# Nanobody variants against UPF0250 protein AMJ58_02220

The target is UPF0250 protein AMJ58_02220, from unclassified Gammaproteobacteria.

Target sequence: MSGHDDLFEFPCEFPIKVMGHDTEAFRSLTLAIVERHAGPLPATRISQRSSSRGRFLSMTYTITAQSRDQLDDIYRELSASGVVLVAL

Starting nanobody, numbered sequentially: EVQLVESGGGLVQAGGSLRLSCAASGSISGINSMRWYRQAPGKQRELVASIFPGGLTTYVDSVKGRFTISRDNAENTLYLQMNSLKPEDTAVYYCWDLQDFENERYYWGQGTQVTVSS

All structures and outcomes here are computational predictions, untested by experiment.

## 1. Leu98Val

With Leu98Val in CDR3, the modelled interface deteriorates sharply from the reference, here the starting nanobody. Leu98 packs against target Phe56 and Leu85, whereas the variant cannot be placed reliably. Valine is also hydrophobic, but probably too short to bridge these side chains.

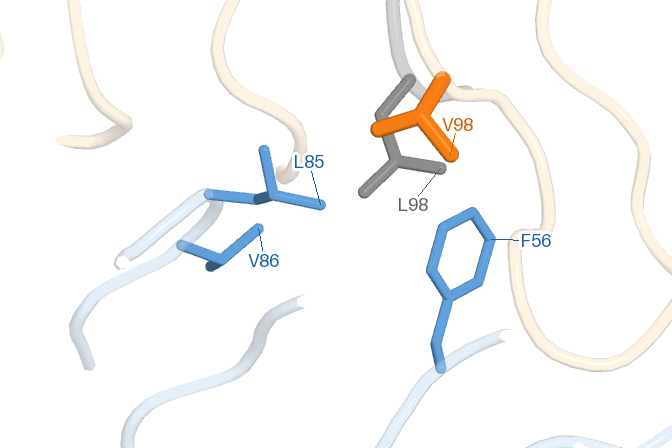
Leu98Val laid onto the reference pose near target Phe56 and Leu85, with the old side chain gray, the new one orange and target residues blue. Here and below, any dashes link polar atoms that lie close in one sampled model; the text follows the consensus of the predictions, so the two can differ.

## 2. Thr58Arg + Glu104Tyr

Thr58Arg + Glu104Tyr is strongly disfavored by the calculation, and its pose is uncertain. In CDR2, Thr58 rests on the target helix at Ser79 and Ala80. In CDR3, Glu104 hydrogen-bonds to target Ser51 and the Arg53–Arg55 backbone, and forms a salt bridge with Arg53. Tyrosine probably cannot replace that carboxylate, though Arg58 may also contribute.

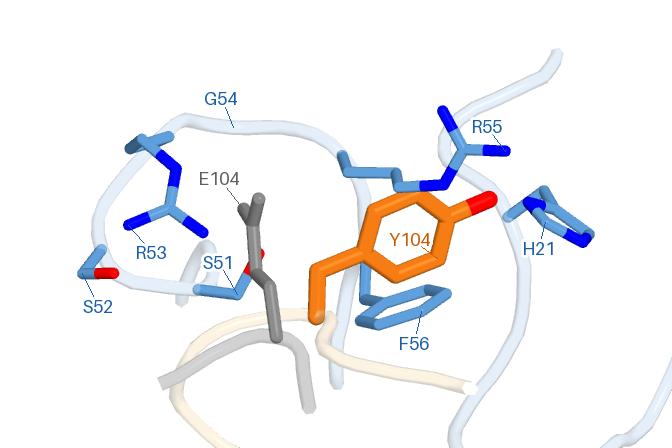
Glu104Tyr laid onto the reference pose, beside target Ser51–Phe56.

## 3. Ser33Ile + Glu102Ser

Ser33Ile + Glu102Ser is far inferior by the score. Ser33 in CDR1 hydrogen-bonds to the backbone of target Leu85, and Glu102 in CDR3 pairs with target Arg49. The mutations remove the hydroxyl and the charge together, so either could explain why no dependable pose emerges.

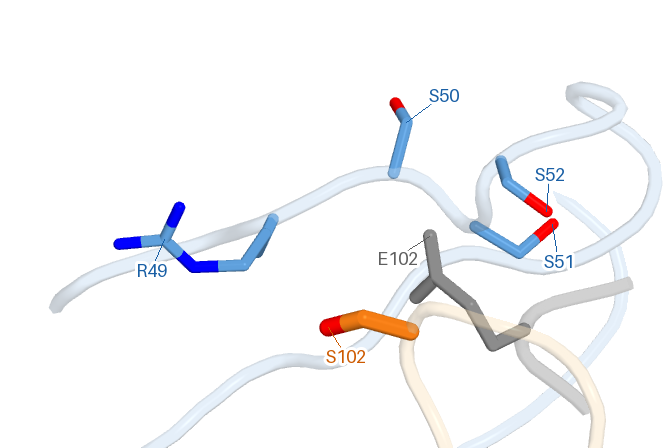
Glu102Ser with target Arg49–Ser52.

## 4. Leu56Ala + Phe101Tyr

The calculation disfavors Leu56Ala + Phe101Tyr, and the placement is unreliable. Leu56 in CDR2 touches target Ser79, while Phe101 in CDR3 lies against target Met19, Ser51 and Phe56–Ser58. Alanine may fall short of the helix, or the added hydroxyl may suit the ring's site poorly.

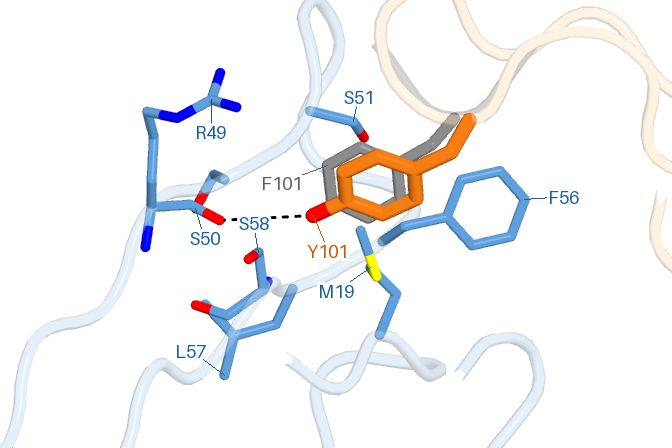
Phe101Tyr with target Met19, Ser51, Phe56 and nearby residues.

## 5. Phe52Glu + Asn103Thr

Phe52Glu + Asn103Thr causes a large deterioration of the modelled interface, leaving the pose unresolved. Phe52 in CDR2 covers target Ser79 and Val84–Val86, whereas Asn103 in CDR3 only grazes target Ser52 and Arg53. Putting a charge on the largely hydrophobic patch is the likelier cause, although it is not tested alone.

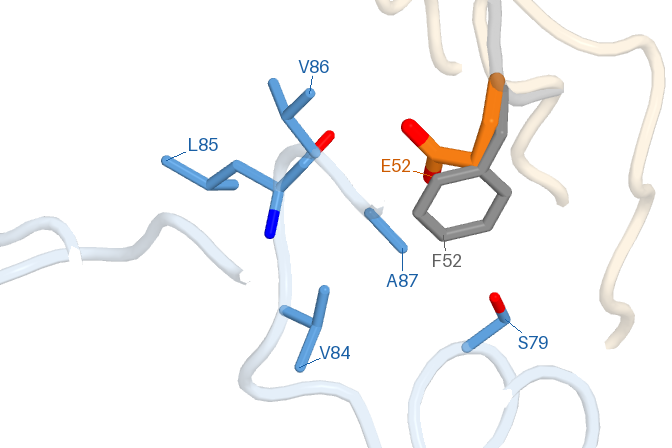
Phe52Glu laid onto the reference pose, near target Ser79 and Val84–Ala87.

## 6. Leu98Asp + Phe101Leu

By the score, Leu98Asp + Phe101Leu falls far below the reference, with no trustworthy pose. Both original side chains pack on target Phe56. Aspartate would bring charge into this nonpolar contact, and leucine offers less surface than the ring, so both may be costly.

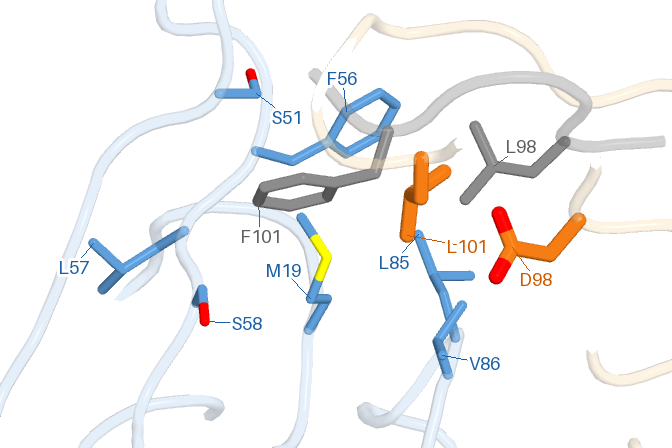
Leu98Asp + Phe101Leu with target Met19, Phe56, Leu85 and nearby residues.

## 7. Ser33Ala + Phe101Leu

Ser33Ala + Phe101Leu is also heavily disfavored, and its docking is uncertain. Alanine lacks a hydroxyl for the backbone of target Leu85, and leucine may underfill the site beside target Met19. The recurrence of Leu101 is suggestive, but neither mutation is isolated.

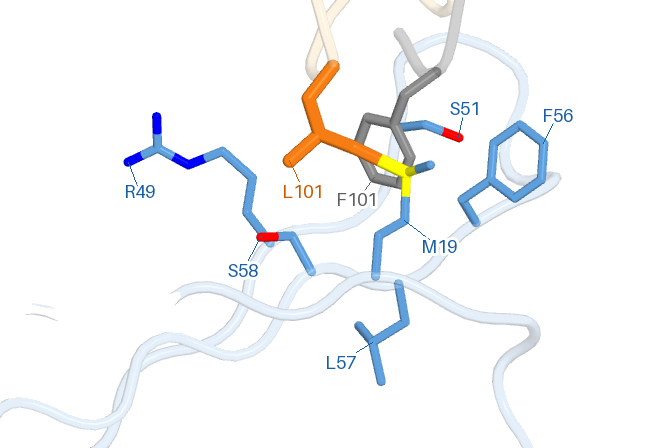
Phe101Leu with target Met19, Ser51 and Phe56–Ser58.

## 8. Ser33Thr + Leu56Arg

The modelled interface improves with Ser33Thr + Leu56Arg, which becomes the reference. Thr33 keeps the hydrogen bond to the backbone of target Leu85 and now also packs against that residue, plausibly through its extra methyl. Arg56 gives up the contact with target Ser79 and sits near the like-charged target Arg76, while binder Phe101 loses target Ser51. Threonine therefore seems the likelier source of the gain, although the mutations are not separated.

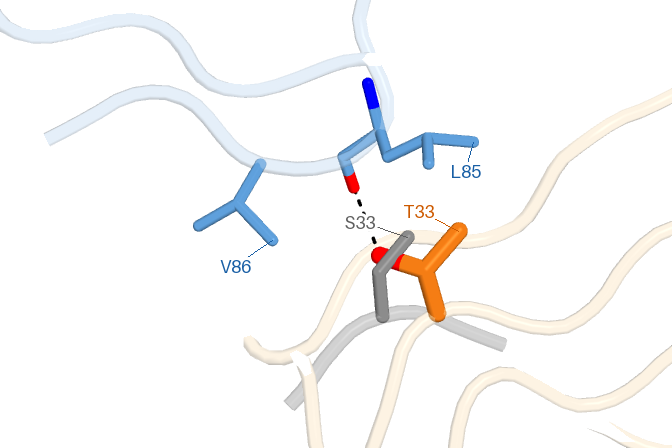
Ser33Thr with target Leu85 and Val86.

## 9. Phe101His

Phe101His is far inferior to the new reference by the score. Phenylalanine packs on target Met19 and Phe56–Ser58, but histidine yields no credible pose. This single mutation suggests that a smaller, more polar ring is inadequate here.

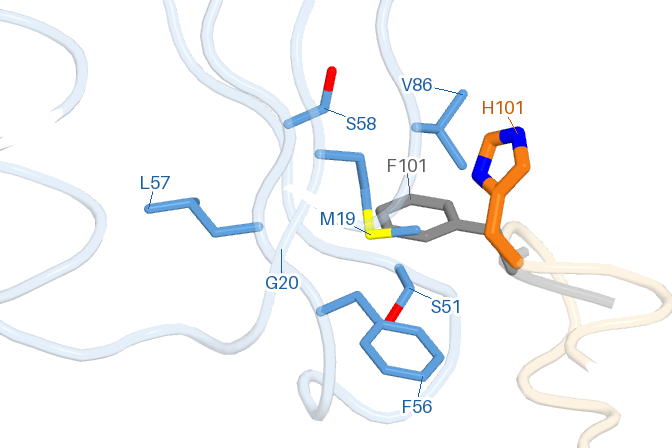
Phe101His with target Met19 and Phe56–Ser58.

## 10. Arg56Lys + Tyr106Asp

The calculation favors Arg56Lys + Tyr106Asp, and both mutations are carried forward in the reference. Lys56 regains packing on target Ser79 and, although still positive, no longer makes the close approach to target Arg76. In CDR3, Asp106 replaces tyrosine's hydrogen bond and packing on target Arg55 with a salt bridge, while still touching target Phe56. Binder Glu104 also gains a hydrogen bond from its own backbone to Arg55. Reduced repulsion and better charge pairing may both contribute.

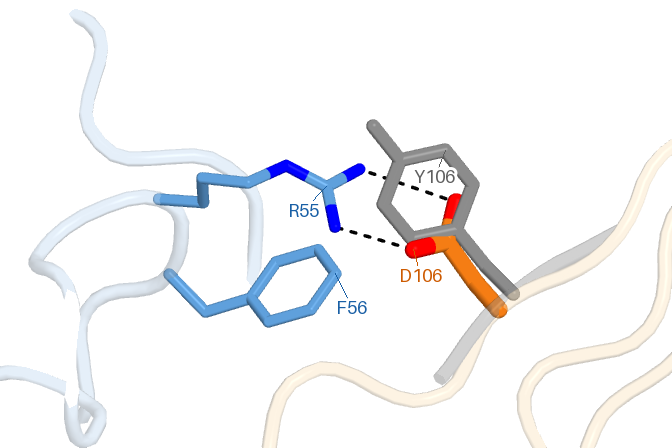
Tyr106Asp with target Arg55 and Phe56.

## 11. Phe52Val + Asp106Trp

With Phe52Val + Asp106Trp, the modelled interface deteriorates greatly and the pose becomes doubtful. Valine probably cannot span target Ser79 and Leu85 as Phe52 does, and tryptophan cannot form the salt bridge with target Arg55. Their separate costs are unknown.

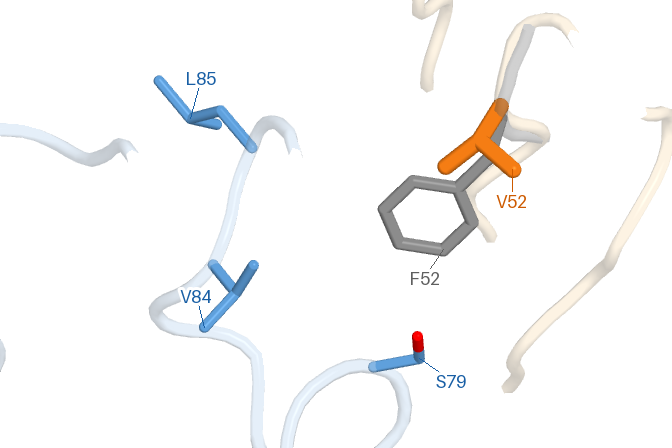
Phe52Val laid onto the reference pose, near target Ser79, Val84 and Leu85.

## 12. Thr33Ile + Arg35Ile

Thr33Ile + Arg35Ile in CDR1 is strongly disfavored, and no reliable complex is predicted. Thr33 hydrogen-bonds to the target backbone at Leu85, and Arg35 does so at Gly82 and Val84. Both also pack on Leu85. Isoleucine could supply packing but no side-chain hydrogen bonds, which suggests that this stretch needs polar partners.

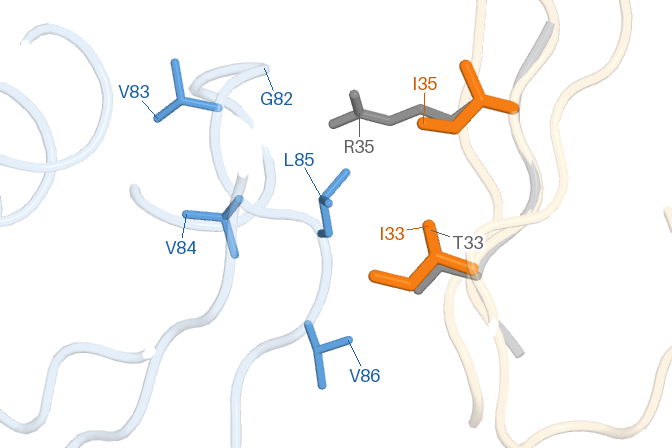
Thr33Ile + Arg35Ile laid onto the reference pose, along target Gly82–Val86.

## 13. Thr58Leu

Thr58Leu alone is markedly inferior by the score. Threonine touches target Ser79 and Ala80, whereas leucine retains only Ala80, and binder Lys56 loses Ser79 as well. Leucine's shape may disturb how CDR2 sits on the helix, though these modest changes hardly explain so large a drop.

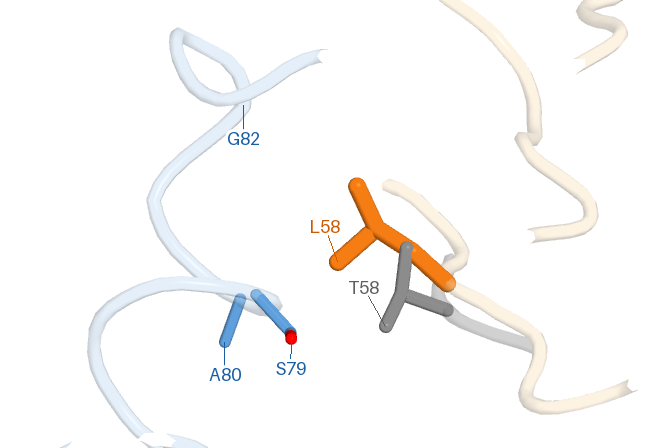
Thr58Leu with target Ser79, Ala80 and Gly82.

## 14. Glu102Asp + Asp106His

The calculation strongly disfavors Glu102Asp + Asp106His. Asp102 preserves the salt bridge with target Arg49 and the backbone hydrogen bonding to target Ser52. His106 packs on target Arg55 and Phe56 but forms no salt bridge, and binder Glu104 loses its own backbone's bond to Arg55. The contacts implicate position 106, although a cost from the shorter Asp102 cannot be excluded.

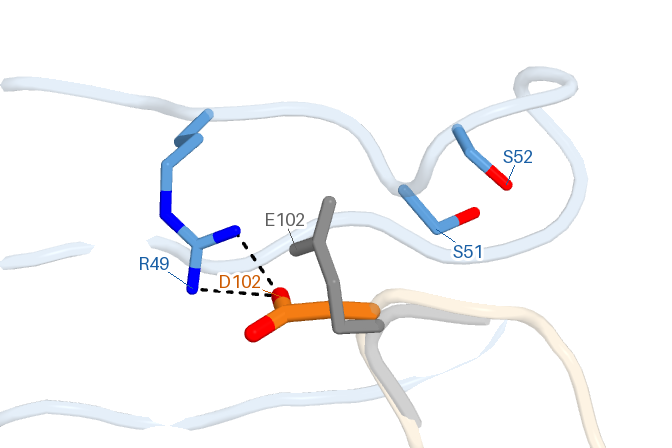
Glu102Asp with target Arg49, Ser51 and Ser52.

## 15. Lys56Ile + Glu104Asp

Lys56Ile + Glu104Asp makes the modelled interface deteriorate severely, with no dependable placement. Aspartate keeps the charge of Glu104 but may be too short to reach both target Ser51 and the Arg53–Arg55 backbone. Branched isoleucine could also fit less well than lysine against target Ser79.

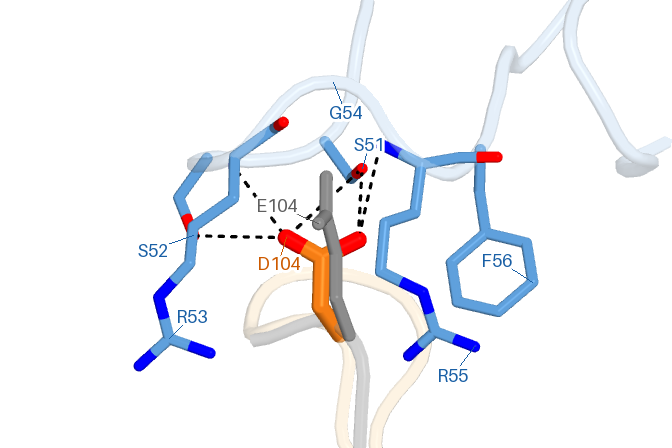
Glu104Asp with target Ser51–Phe56.

## 16. Asn103Gln + Glu104Asn

Asn103Gln + Glu104Asn is far inferior by the score, and its pose is again uncertain. Asn103 bonds to target Arg53 through its own backbone, which glutamine could in principle also do. Asn104 lacks both the length and the charge that glutamate brings to that target loop, making it the more probable cause.

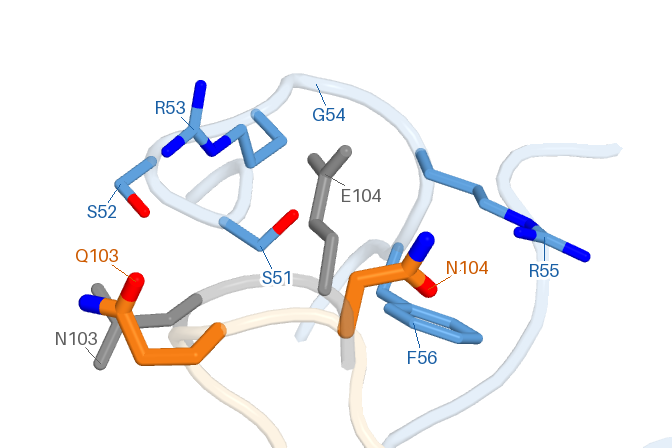
Asn103Gln + Glu104Asn with target Ser51–Phe56.

## 17. Arg35Tyr + Phe52Tyr

Arg35Tyr + Phe52Tyr is heavily disfavored by the calculation, and the nanobody shifts position. Tyr35 packs on target Leu85 and bonds to its backbone, abandoning arginine's bonds to target Gly82 and Val84. Tyr52 leaves target Ser79 and Leu85 and merely brushes Val86 and Ala87. Binder Trp96 gains target Phe56, but Thr33 loses Leu85 and Lys56 loses Ser79. The tyrosines appear to displace more contact than they add.

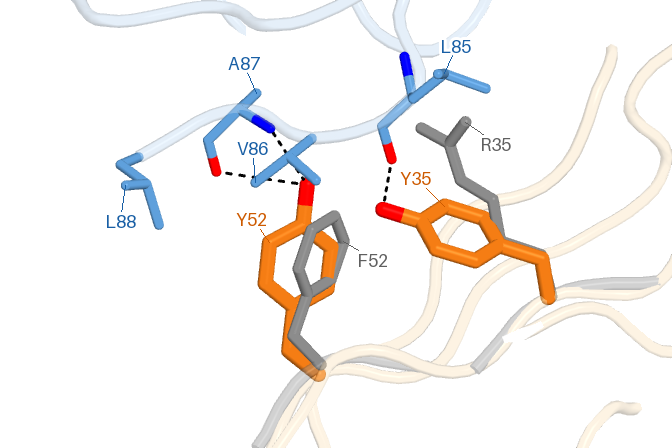
Arg35Tyr + Phe52Tyr near target Leu85–Leu88, with the old binder laid onto the new pose.

## 18. Phe52Met + Thr58Met

Phe52Met + Thr58Met leaves the modelled interface essentially unchanged in quality, and the reference is retained. Met52 keeps target Ser79 and trades Leu85 for Val84, while Met58 keeps target Ala80 and trades Ser79 for Gly82. Binder Glu104 loses its own backbone's bond to target Arg55. Flexible methionines may adapt to this surface, so position 52 need not be aromatic, and size alone does not explain the Thr58Leu result.

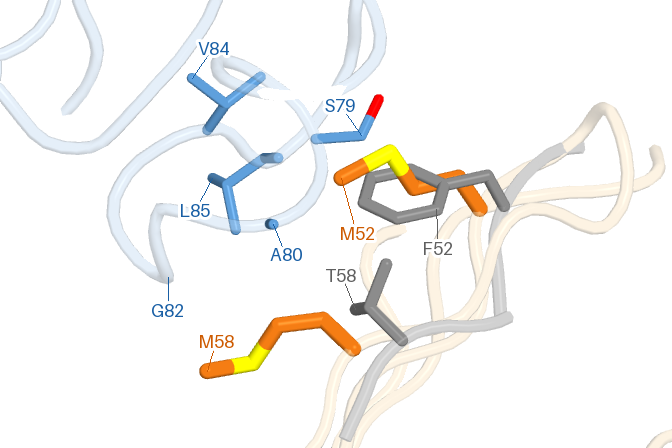
Phe52Met + Thr58Met with target Ser79, Ala80, Gly82, Val84 and Leu85.

## 19. Phe101Trp

Phe101Trp is superior by the score and becomes the reference. Tryptophan retains target Met19, Phe56 and Ser58, gives up Leu57, and extends to Arg49 and Ser51. The larger ring probably covers the target's strands more fully, outweighing the loss of the bond from binder Glu104's backbone to target Arg55.

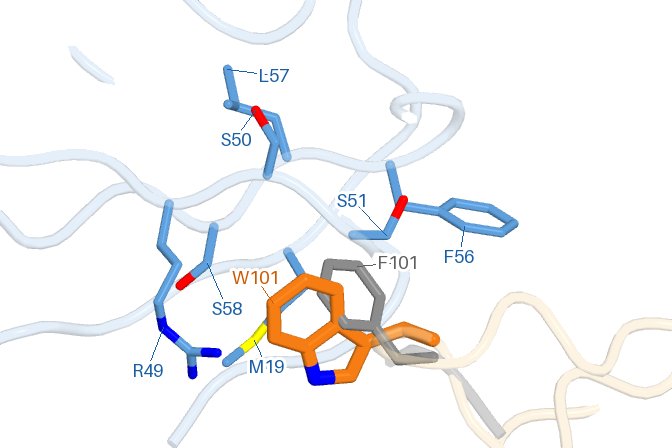
Phe101Trp with target Met19, Arg49–Ser51 and Phe56–Ser58.

## Final design and target preferences

The best design is variant 19, which differs from the start by Ser33Thr + Leu56Lys + Phe101Trp + Tyr106Asp. It is far superior to the start by the score, and its interface is confidently predicted.

Final sequence: EVQLVESGGGLVQAGGSLRLSCAASGSISGINTMRWYRQAPGKQRELVASIFPGGKTTYVDSVKGRFTISRDNAENTLYLQMNSLKPEDTAVYYCWDLQDWENERDYWGQGTQVTVSS

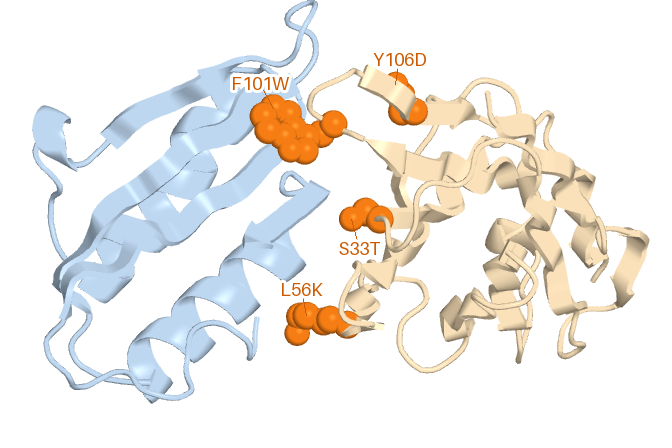
The final complex, with the target pale blue, the binder pale orange and side chains that differ from the start as orange spheres.

The predictions favor hydrophobic packing around target Met19, Phe56 and Leu85. Binder position 101 does best with a large aromatic, tryptophan above phenylalanine and histidine far below. Position 98 prefers leucine to the shorter valine, and Trp96, never mutated, also packs on Leu85.

The target's basic residues appear to call for acidic CDR3 side chains: Glu102 for Arg49, Glu104 for Arg53 and the surrounding loop, and Asp106 for Arg55. Every variant altering Glu104 is disfavored, even with aspartate, though each carries another mutation. The target backbone from Gly82 to Leu85 is best served by the hydrogen-bond donors Thr33 and Arg35.

Against the target helix, the calculation favors Phe52, Lys56 and Thr58, with methionines at 52 and 58 tolerated together. It argues against leucine at 58 and, less directly, against a charged or small residue at 52, arginine close to target Arg76, and loss of the CDR1 donors or CDR3 acids.